Side-chain edits in a nanobody designed against a DUF3848 domain-containing protein

The surface covered by the nanobody combines an acidic loop, a hydrophobic helix face and a nearby pair of strands on the target, a DUF3848 domain-containing protein from Bacillota. All structures and effects on binding described here are computed, not measured.

Target sequence: MDKVSEFQKQQIMDIYEALKKYVSEMDIENEDAYYRIRAVIERKKLVLPETIFNAILQFMDNVVEEYVFEAEYPAFTEEEAEYENGVMNIKTDAAFNKLMSQFLERLQELDEKIDHFAVNELKAYLLG

Starting nanobody: EVQLQASGGGFVQPGGSLRLSCAASGYTDGFNYMGWFRQAPGKEREFVSAISIRGGGSTYYADSVKGRFTISRDNSKNTVYLQMNSLRAEDTATYYCAPFLIIRGRPIVIYGKYWGQGTQVTVSS

Predicted starting complex, target first:
Amino acid sequence: MDKVSEFQKQQIMDIYEALKKYVSEMDIENEDAYYRIRAVIERKKLVLPETIFNAILQFMDNVVEEYVFEAEYPAFTEEEAEYENGVMNIKTDAAFNKLMSQFLERLQELDEKIDHFAVNELKAYLLG
Amino acid sequence: EVQLQASGGGFVQPGGSLRLSCAASGYTDGFNYMGWFRQAPGKEREFVSAISIRGGGSTYYADSVKGRFTISRDNSKNTVYLQMNSLRAEDTATYYCAPFLIIRGRPIVIYGKYWGQGTQVTVSS
Repeated sequence: MDKVSEFQKQQIMDIYEALKKYVSEMDIENEDAYYRIRAVIERKKLVLPETIFNAILQFMDNVVEEYVFEAEYPAFTEEEAEYENGVMNIKTDAAFNKLMSQFLERLQELDEKIDHFAVNELKAYLLG
Repeated sequence: EVQLQASGGGFVQPGGSLRLSCAASGYTDGFNYMGWFRQAPGKEREFVSAISIRGGGSTYYADSVKGRFTISRDNSKNTVYLQMNSLRAEDTATYYCAPFLIIRGRPIVIYGKYWGQGTQVTVSS
């Protein structure tokens, strides 16, 4: 595992903080927000060691993208929701709370995976 | 419970501009966006625009308003603005402010729960 400069440690911390902000904004399935985060990371290719840069990209590809692009939600009944010109109108508090709880659970799962990745893959660079 | 009050509508000529305001009182943890939908007589509701209320500044626009409308938020207040430029007759509608849960770009609202009477926008020569 390569030693990194203080500048490179800050770049790694910036990525960790950007991923945490992405979750805190409750926007994990926002495609535009995902591409903004990915662009921030990709711009650091020239300043990070190849090993850690590739590990971060692999985390984006294998973990974060699943939360952005591969989530599936069950269909609602006519008593639960109606779809009108691009807007889903949830008709009951119970149906909305169920959807919100599923969404918040996915946020929590990703947040935990980001921290697990940071501890297992980033921490050694930051401490060294 | 959150309460939303839309204002700023009016009568304008085609090509004109209006600025709508949405003031929120209260707060709900379940929504990640605040913004606008509109409805003209005899037509279905149509999403217009939304902005993140969680600090990121992310925005969504319906294709029909991209480049003409700009949504913004006052960071110190629970107030959202919709700047409407280059207005057209087809923009005529009642505009409603609403909180949204947006998942994979799909705006989700709870029907009739958190929005007021709306504000009328009329574009006519």

Numbering is sequential along each chain and follows no antibody scheme. Each candidate edits the current lead, initially the starting nanobody.

The first candidate is G56V/I108N/I110Y/K113G. Binder G56, I108 and I110 graze target E25, M88 and I90, respectively, and K113 forms a salt bridge with target D93. When introduced, these edits are predicted to impair binding severely. No reliable pose emerges, so loss of the salt bridge is only one possible cause.

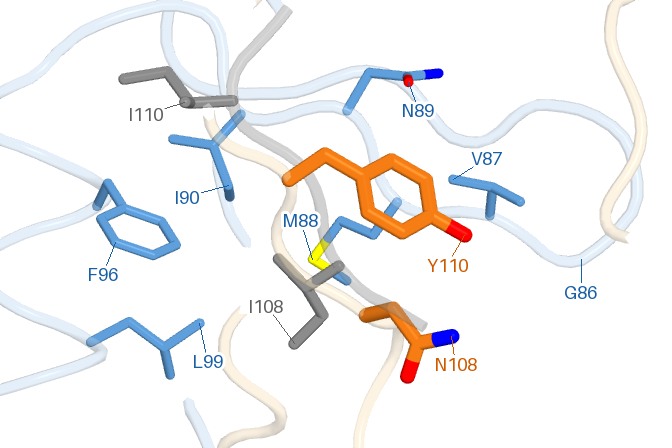
I110Y and I108N laid onto the earlier pose near target M88 and I90, with old side chains gray, new ones orange and target residues blue. Each close-up shows one of several predicted models, with close polar atoms joined by dashes; the text counts only contacts that most of the models share.

S58Q/R104G replaces a serine without steady contacts and an arginine that hydrogen-bonds to the backbone of target F69 and A71. With these edits, the predicted hold tightens, and the candidate becomes the current lead. Binder Q58 rests against target R36, G104 brushes target E29, and Y60 gains contact with target D32. Either added packing or a more flexible CDR3 may be responsible.

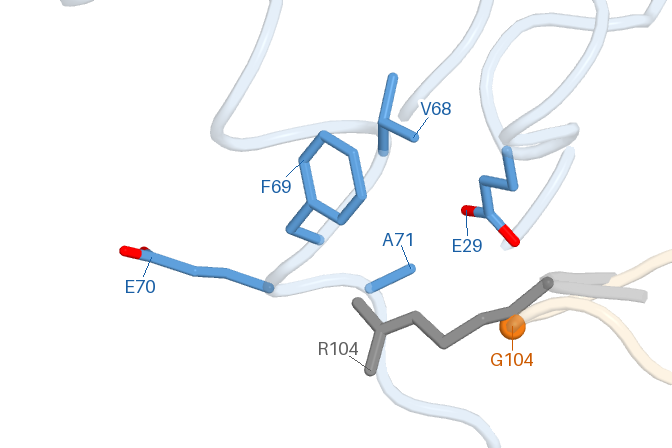
R104G near target E29, F69 and A71.

R54K/G112D alters an arginine lying against target E25 and M26 and a glycine backbone-paired with target I90. Modelled binding deteriorates sharply versus the current lead. Binder K54 retains only target M26, D112 has no steady contact, and N32 loses its bond to target D27. Disrupted backbone pairing may contribute.

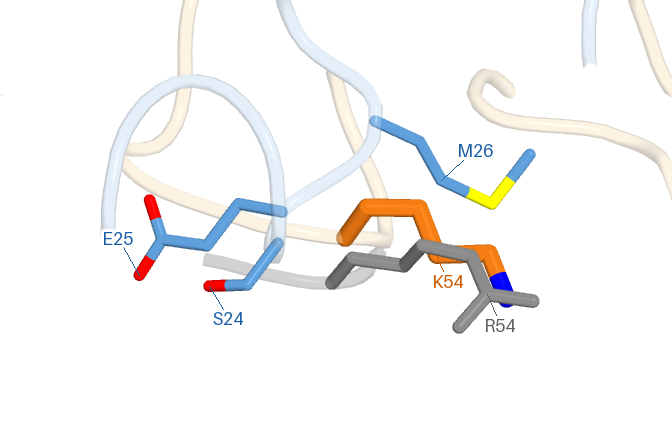
R54K beside target S24, E25 and M26.

N32K/Y33I replaces two CDR1 residues that together hydrogen-bond to target M26, D27 and N30. In this binder, the pair is predicted to weaken binding greatly. The nanobody cannot be placed reliably, suggesting that the acidic loop needs specific hydrogen bonds that a positive charge does not replace.

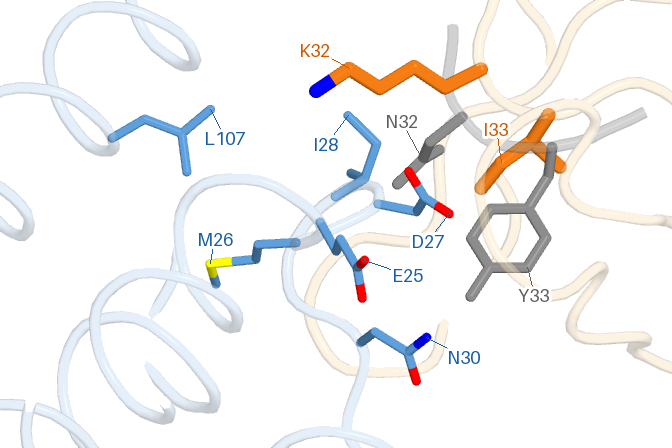
N32K/Y33I near target M26, D27 and N30.

In R54K/P107Y, the outgoing arginine contacts target E25 and M26, and the proline pairs with the backbone of target M88. The computed grip tightens, and both edits are carried forward. Binder K54 lies against target E25, Y107 grazes target G86, and R106 gains a salt bridge with target E31. Removing proline may let its neighbor turn toward that acid, although neither edit is tested alone.

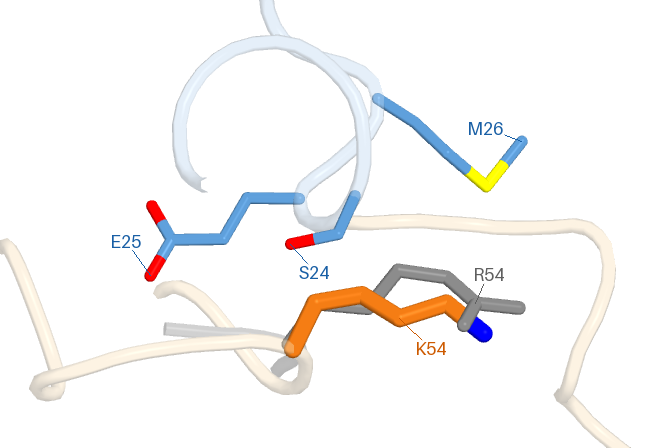
R54K with target S24, E25 and M26.

L101N/Y111L changes a leucine resting on target M100 and F103 and a tyrosine contacting target I90, T92, D93 and F96. Predicted binding falls far below that of the current lead. The pose changes, leaving binder N101 without a steady partner and L111 skimming target E25 and D27. A polar amide probably suits the hydrophobic helix poorly, though the tyrosine's hydrogen bonds to target D93 also disappear.

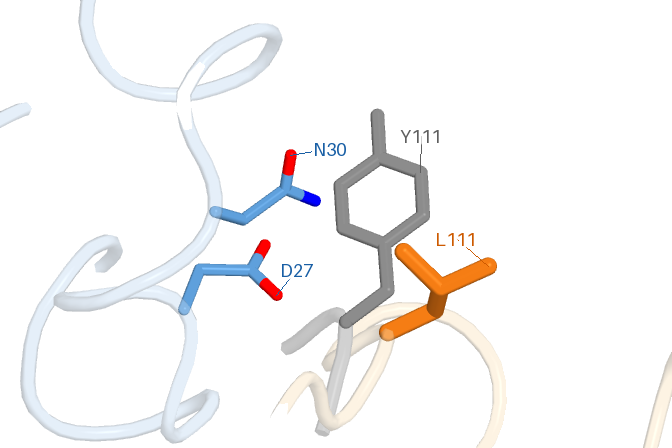
Y111L near target D27 and N30, with the old binder laid onto the new pose.

G30I/F100L/Y107I/I110V comes next. Binder G30 brushes target M26 and M100, F100 lacks steady contacts, Y107 grazes target G86, and I110 pairs with target M88 and I90. Together the edits are expected to impair binding severely. Binder I30 and V110 meet target F96, I107 pairs with target M88, and L100 remains unengaged. The CDR3 strand appears to slip out of register, and CDR1 loses contacts with target E25 and D27.

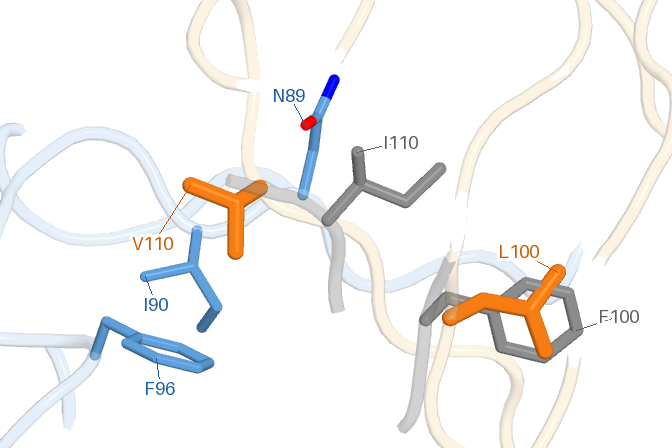
I110V and F100L near target I90 and F96, with the old binder laid onto the new pose.

Q58S/G104R/Y107P/Y111E restores three starting residues, at positions touching target R36, E29 and G86, and replaces the tyrosine beside target D93 and F96. The modelled hold loosens greatly. Binder S58, R104 and P107 all form hydrogen bonds, but E111 makes only a backbone bond to target I90, and CDR1 loses several bonds. A carboxylate plausibly fits poorly between an acid and hydrophobic side chains.

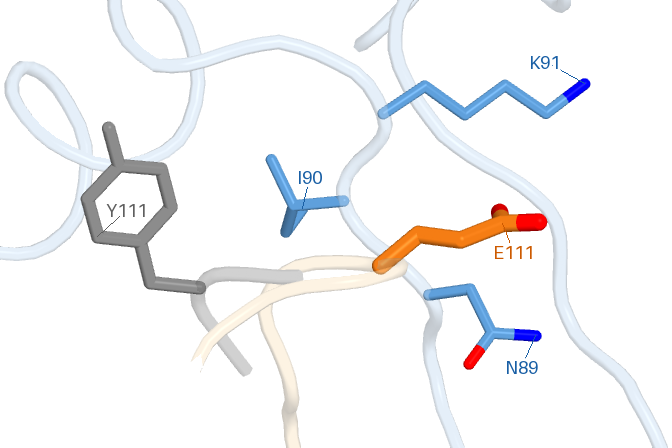
Y111E near target N89, I90 and K91, with the old binder laid onto the new pose.

L101F/G112H enlarges the leucine on target M100 and F103 and the glycine paired with target I90. Predicted binding holds about steady, and the current lead is retained. Binder F101 additionally reaches target L99, while H112 preserves the backbone bond. Both positions seem to tolerate extra bulk.

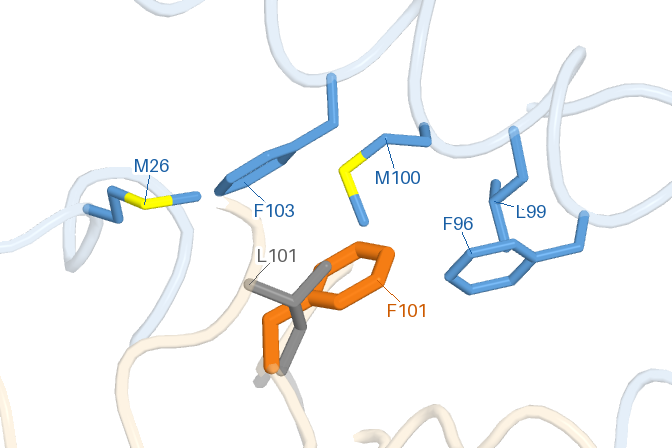
L101F beside target L99, M100 and F103.

K54R/G55L alters a lysine resting on target E25 and a glycine just reaching it. These edits have essentially no effect on computed binding and are not kept. The new residues make the same contacts as the old, so the leucine presumably buries little additional surface.

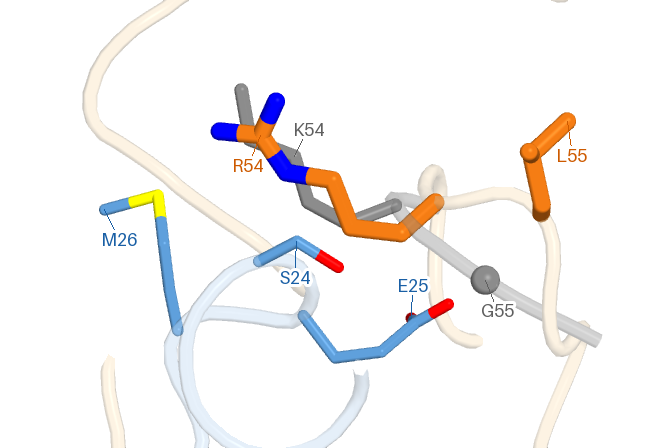
K54R/G55L beside target S24, E25 and M26.

In G56Y/I108F, the glycine skims target K21 and E25, while the isoleucine lies on target V87 and pairs with target G86 and M88. With these edits, the predicted hold loosens. Binder Y56 meets target K21 and F108 preserves the strand contacts, but G105 loses a backbone bond to target V68. The contacts offer no clear explanation.

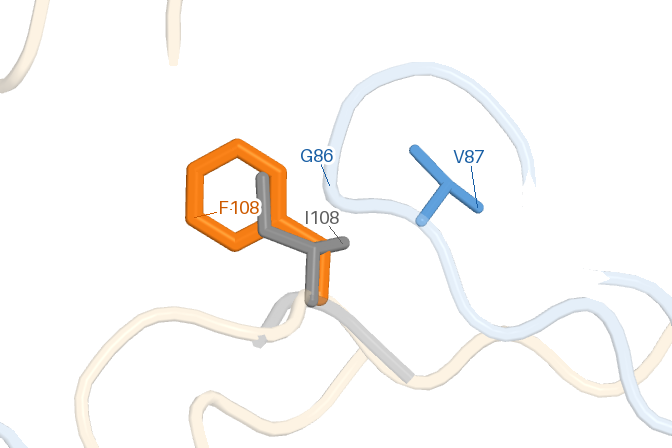
I108F beside target G86 and V87.

N32L/G104A/G112D/K113R follows. Binder N32 hydrogen-bonds to target E25, M26 and D27, and the other three positions bond to target E29, I90 and D93, respectively. Modelled binding deteriorates versus the current lead. Binder A104, D112 and R113 keep those bonds, whereas L32 offers only packing and Y60 loses bonds to target D32 and R36. Loss of the asparagine's amide is a plausible cause.

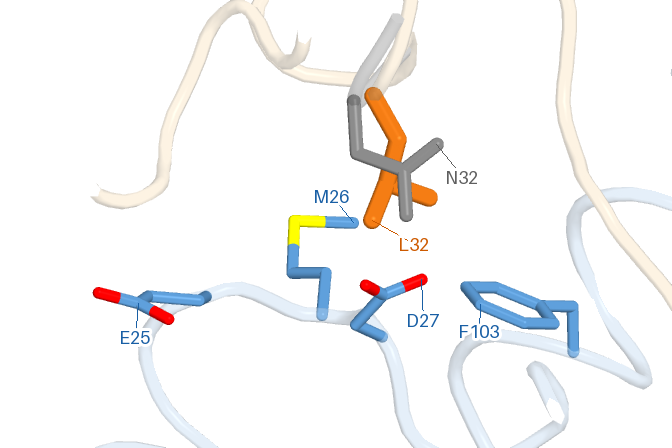
N32L near target E25, M26, D27 and F103.

G56E/G104T replaces one glycine near target K21 and E25 and another whose backbone bonds to target E29. When introduced, the pair is predicted to damage binding severely. No dependable pose results; repulsion from target E25 or strain from a branched residue in the CDR3 turn could be responsible.

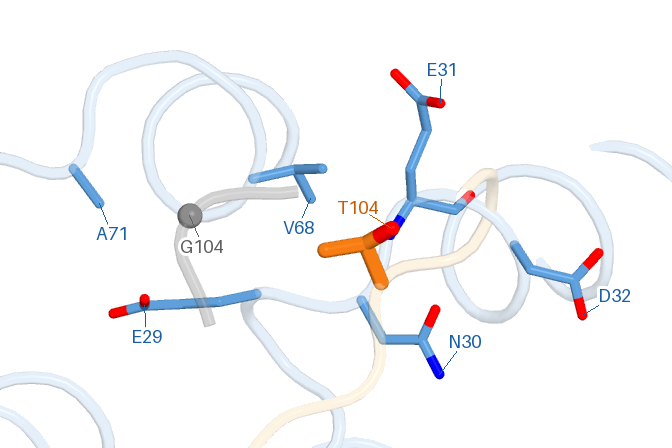
G104T laid onto the earlier pose near target E29, V68 and A71.

Q58N/G104Q shortens the glutamine on target R36 and extends the glycine bonded to target E29. The expected hold is about unchanged, so the current lead stays. Binder N58 only grazes target R36, while Q104 keeps its backbone bond and reaches target A71 and Y73. A small loss and gain may cancel.

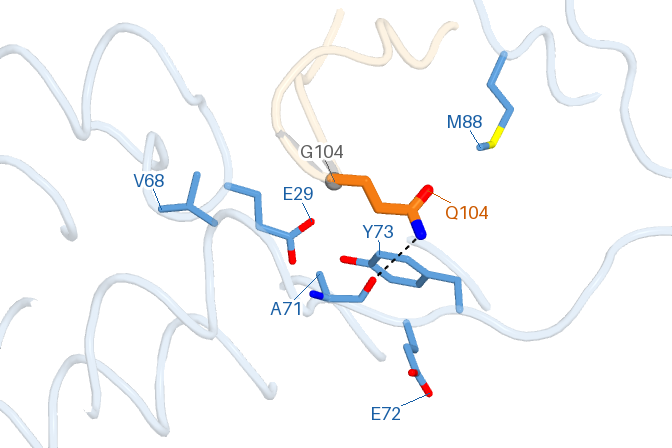
G104Q near target E29, A71 and Y73.

I103M/I110V/Y111L/G112D alters an isoleucine on target Y73 and F103, the tyrosine spanning target I90, T92, D93 and F96, and its two neighbors, which pair with the target strand. Predicted binding improves over the current lead, and the edits are kept. Binder M103 adds target L99, V110 preserves the pairing, L111 covers target I90 and F96, and D112 adds a hydrogen bond to target N89. Flexible methionine packing and the new bond may both help. Y111L, I110V and G112D each also occur in candidates predicted to be much weaker, so the accompanying edits appear to matter.

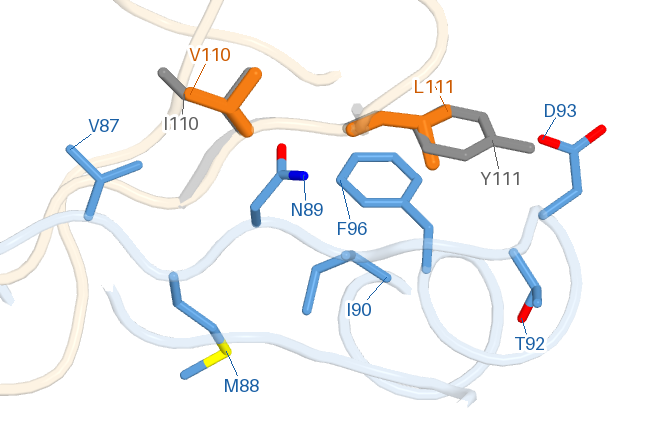
Y111L and I110V near target V87, I90 and F96.

This candidate is the best overall, with a confidently modelled interface and far better predicted binding than the start. It carries R54K/S58Q/I103M/R104G/P107Y/I110V/Y111L/G112D.

Final nanobody: EVQLQASGGGFVQPGGSLRLSCAASGYTDGFNYMGWFRQAPGKEREFVSAISIKGGGQTYYADSVKGRFTISRDNSKNTVYLQMNSLRAEDTATYYCAPFLIMGGRYIVVLDKYWGQGTQVTVSS

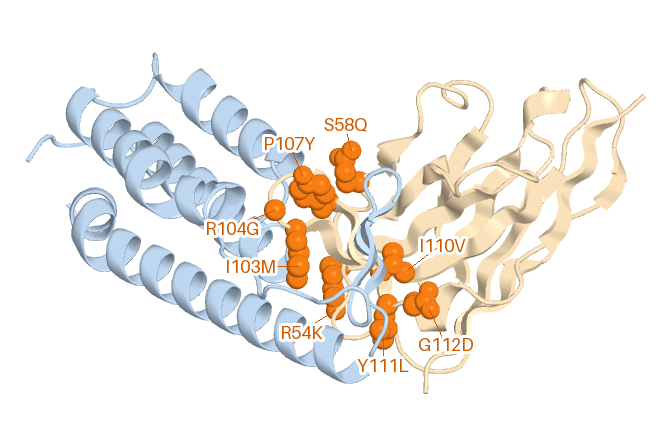
The final complex, with the target pale blue, the binder pale orange and side chains that differ from the start as orange spheres.

The predictions favor a binder that engages loop, helix and strand together. Binder N32 and Y33 supply hydrogen bonds to the acidic loop around target D27. Leucine or phenylalanine at binder position 101, with methionine or isoleucine at 103, covers the helix around target F103. Binder positions 108, 110 and 112 pair through their backbones with target G86, M88 and I90, with aliphatic side chains at the first two and more latitude at the third. Leucine or tyrosine at binder 111 covers target I90 and F96, and basic residues at binder 106 and 113 meet target E31 and D93.

Because every candidate combines edits, these preferences are inferences. The predictions disfavor combinations that remove the CDR1 hydrogen bonds or the charge at binder 113, place a polar residue at 101 or an acid at 111, replace G56, or shift the register of the CDR3 strand.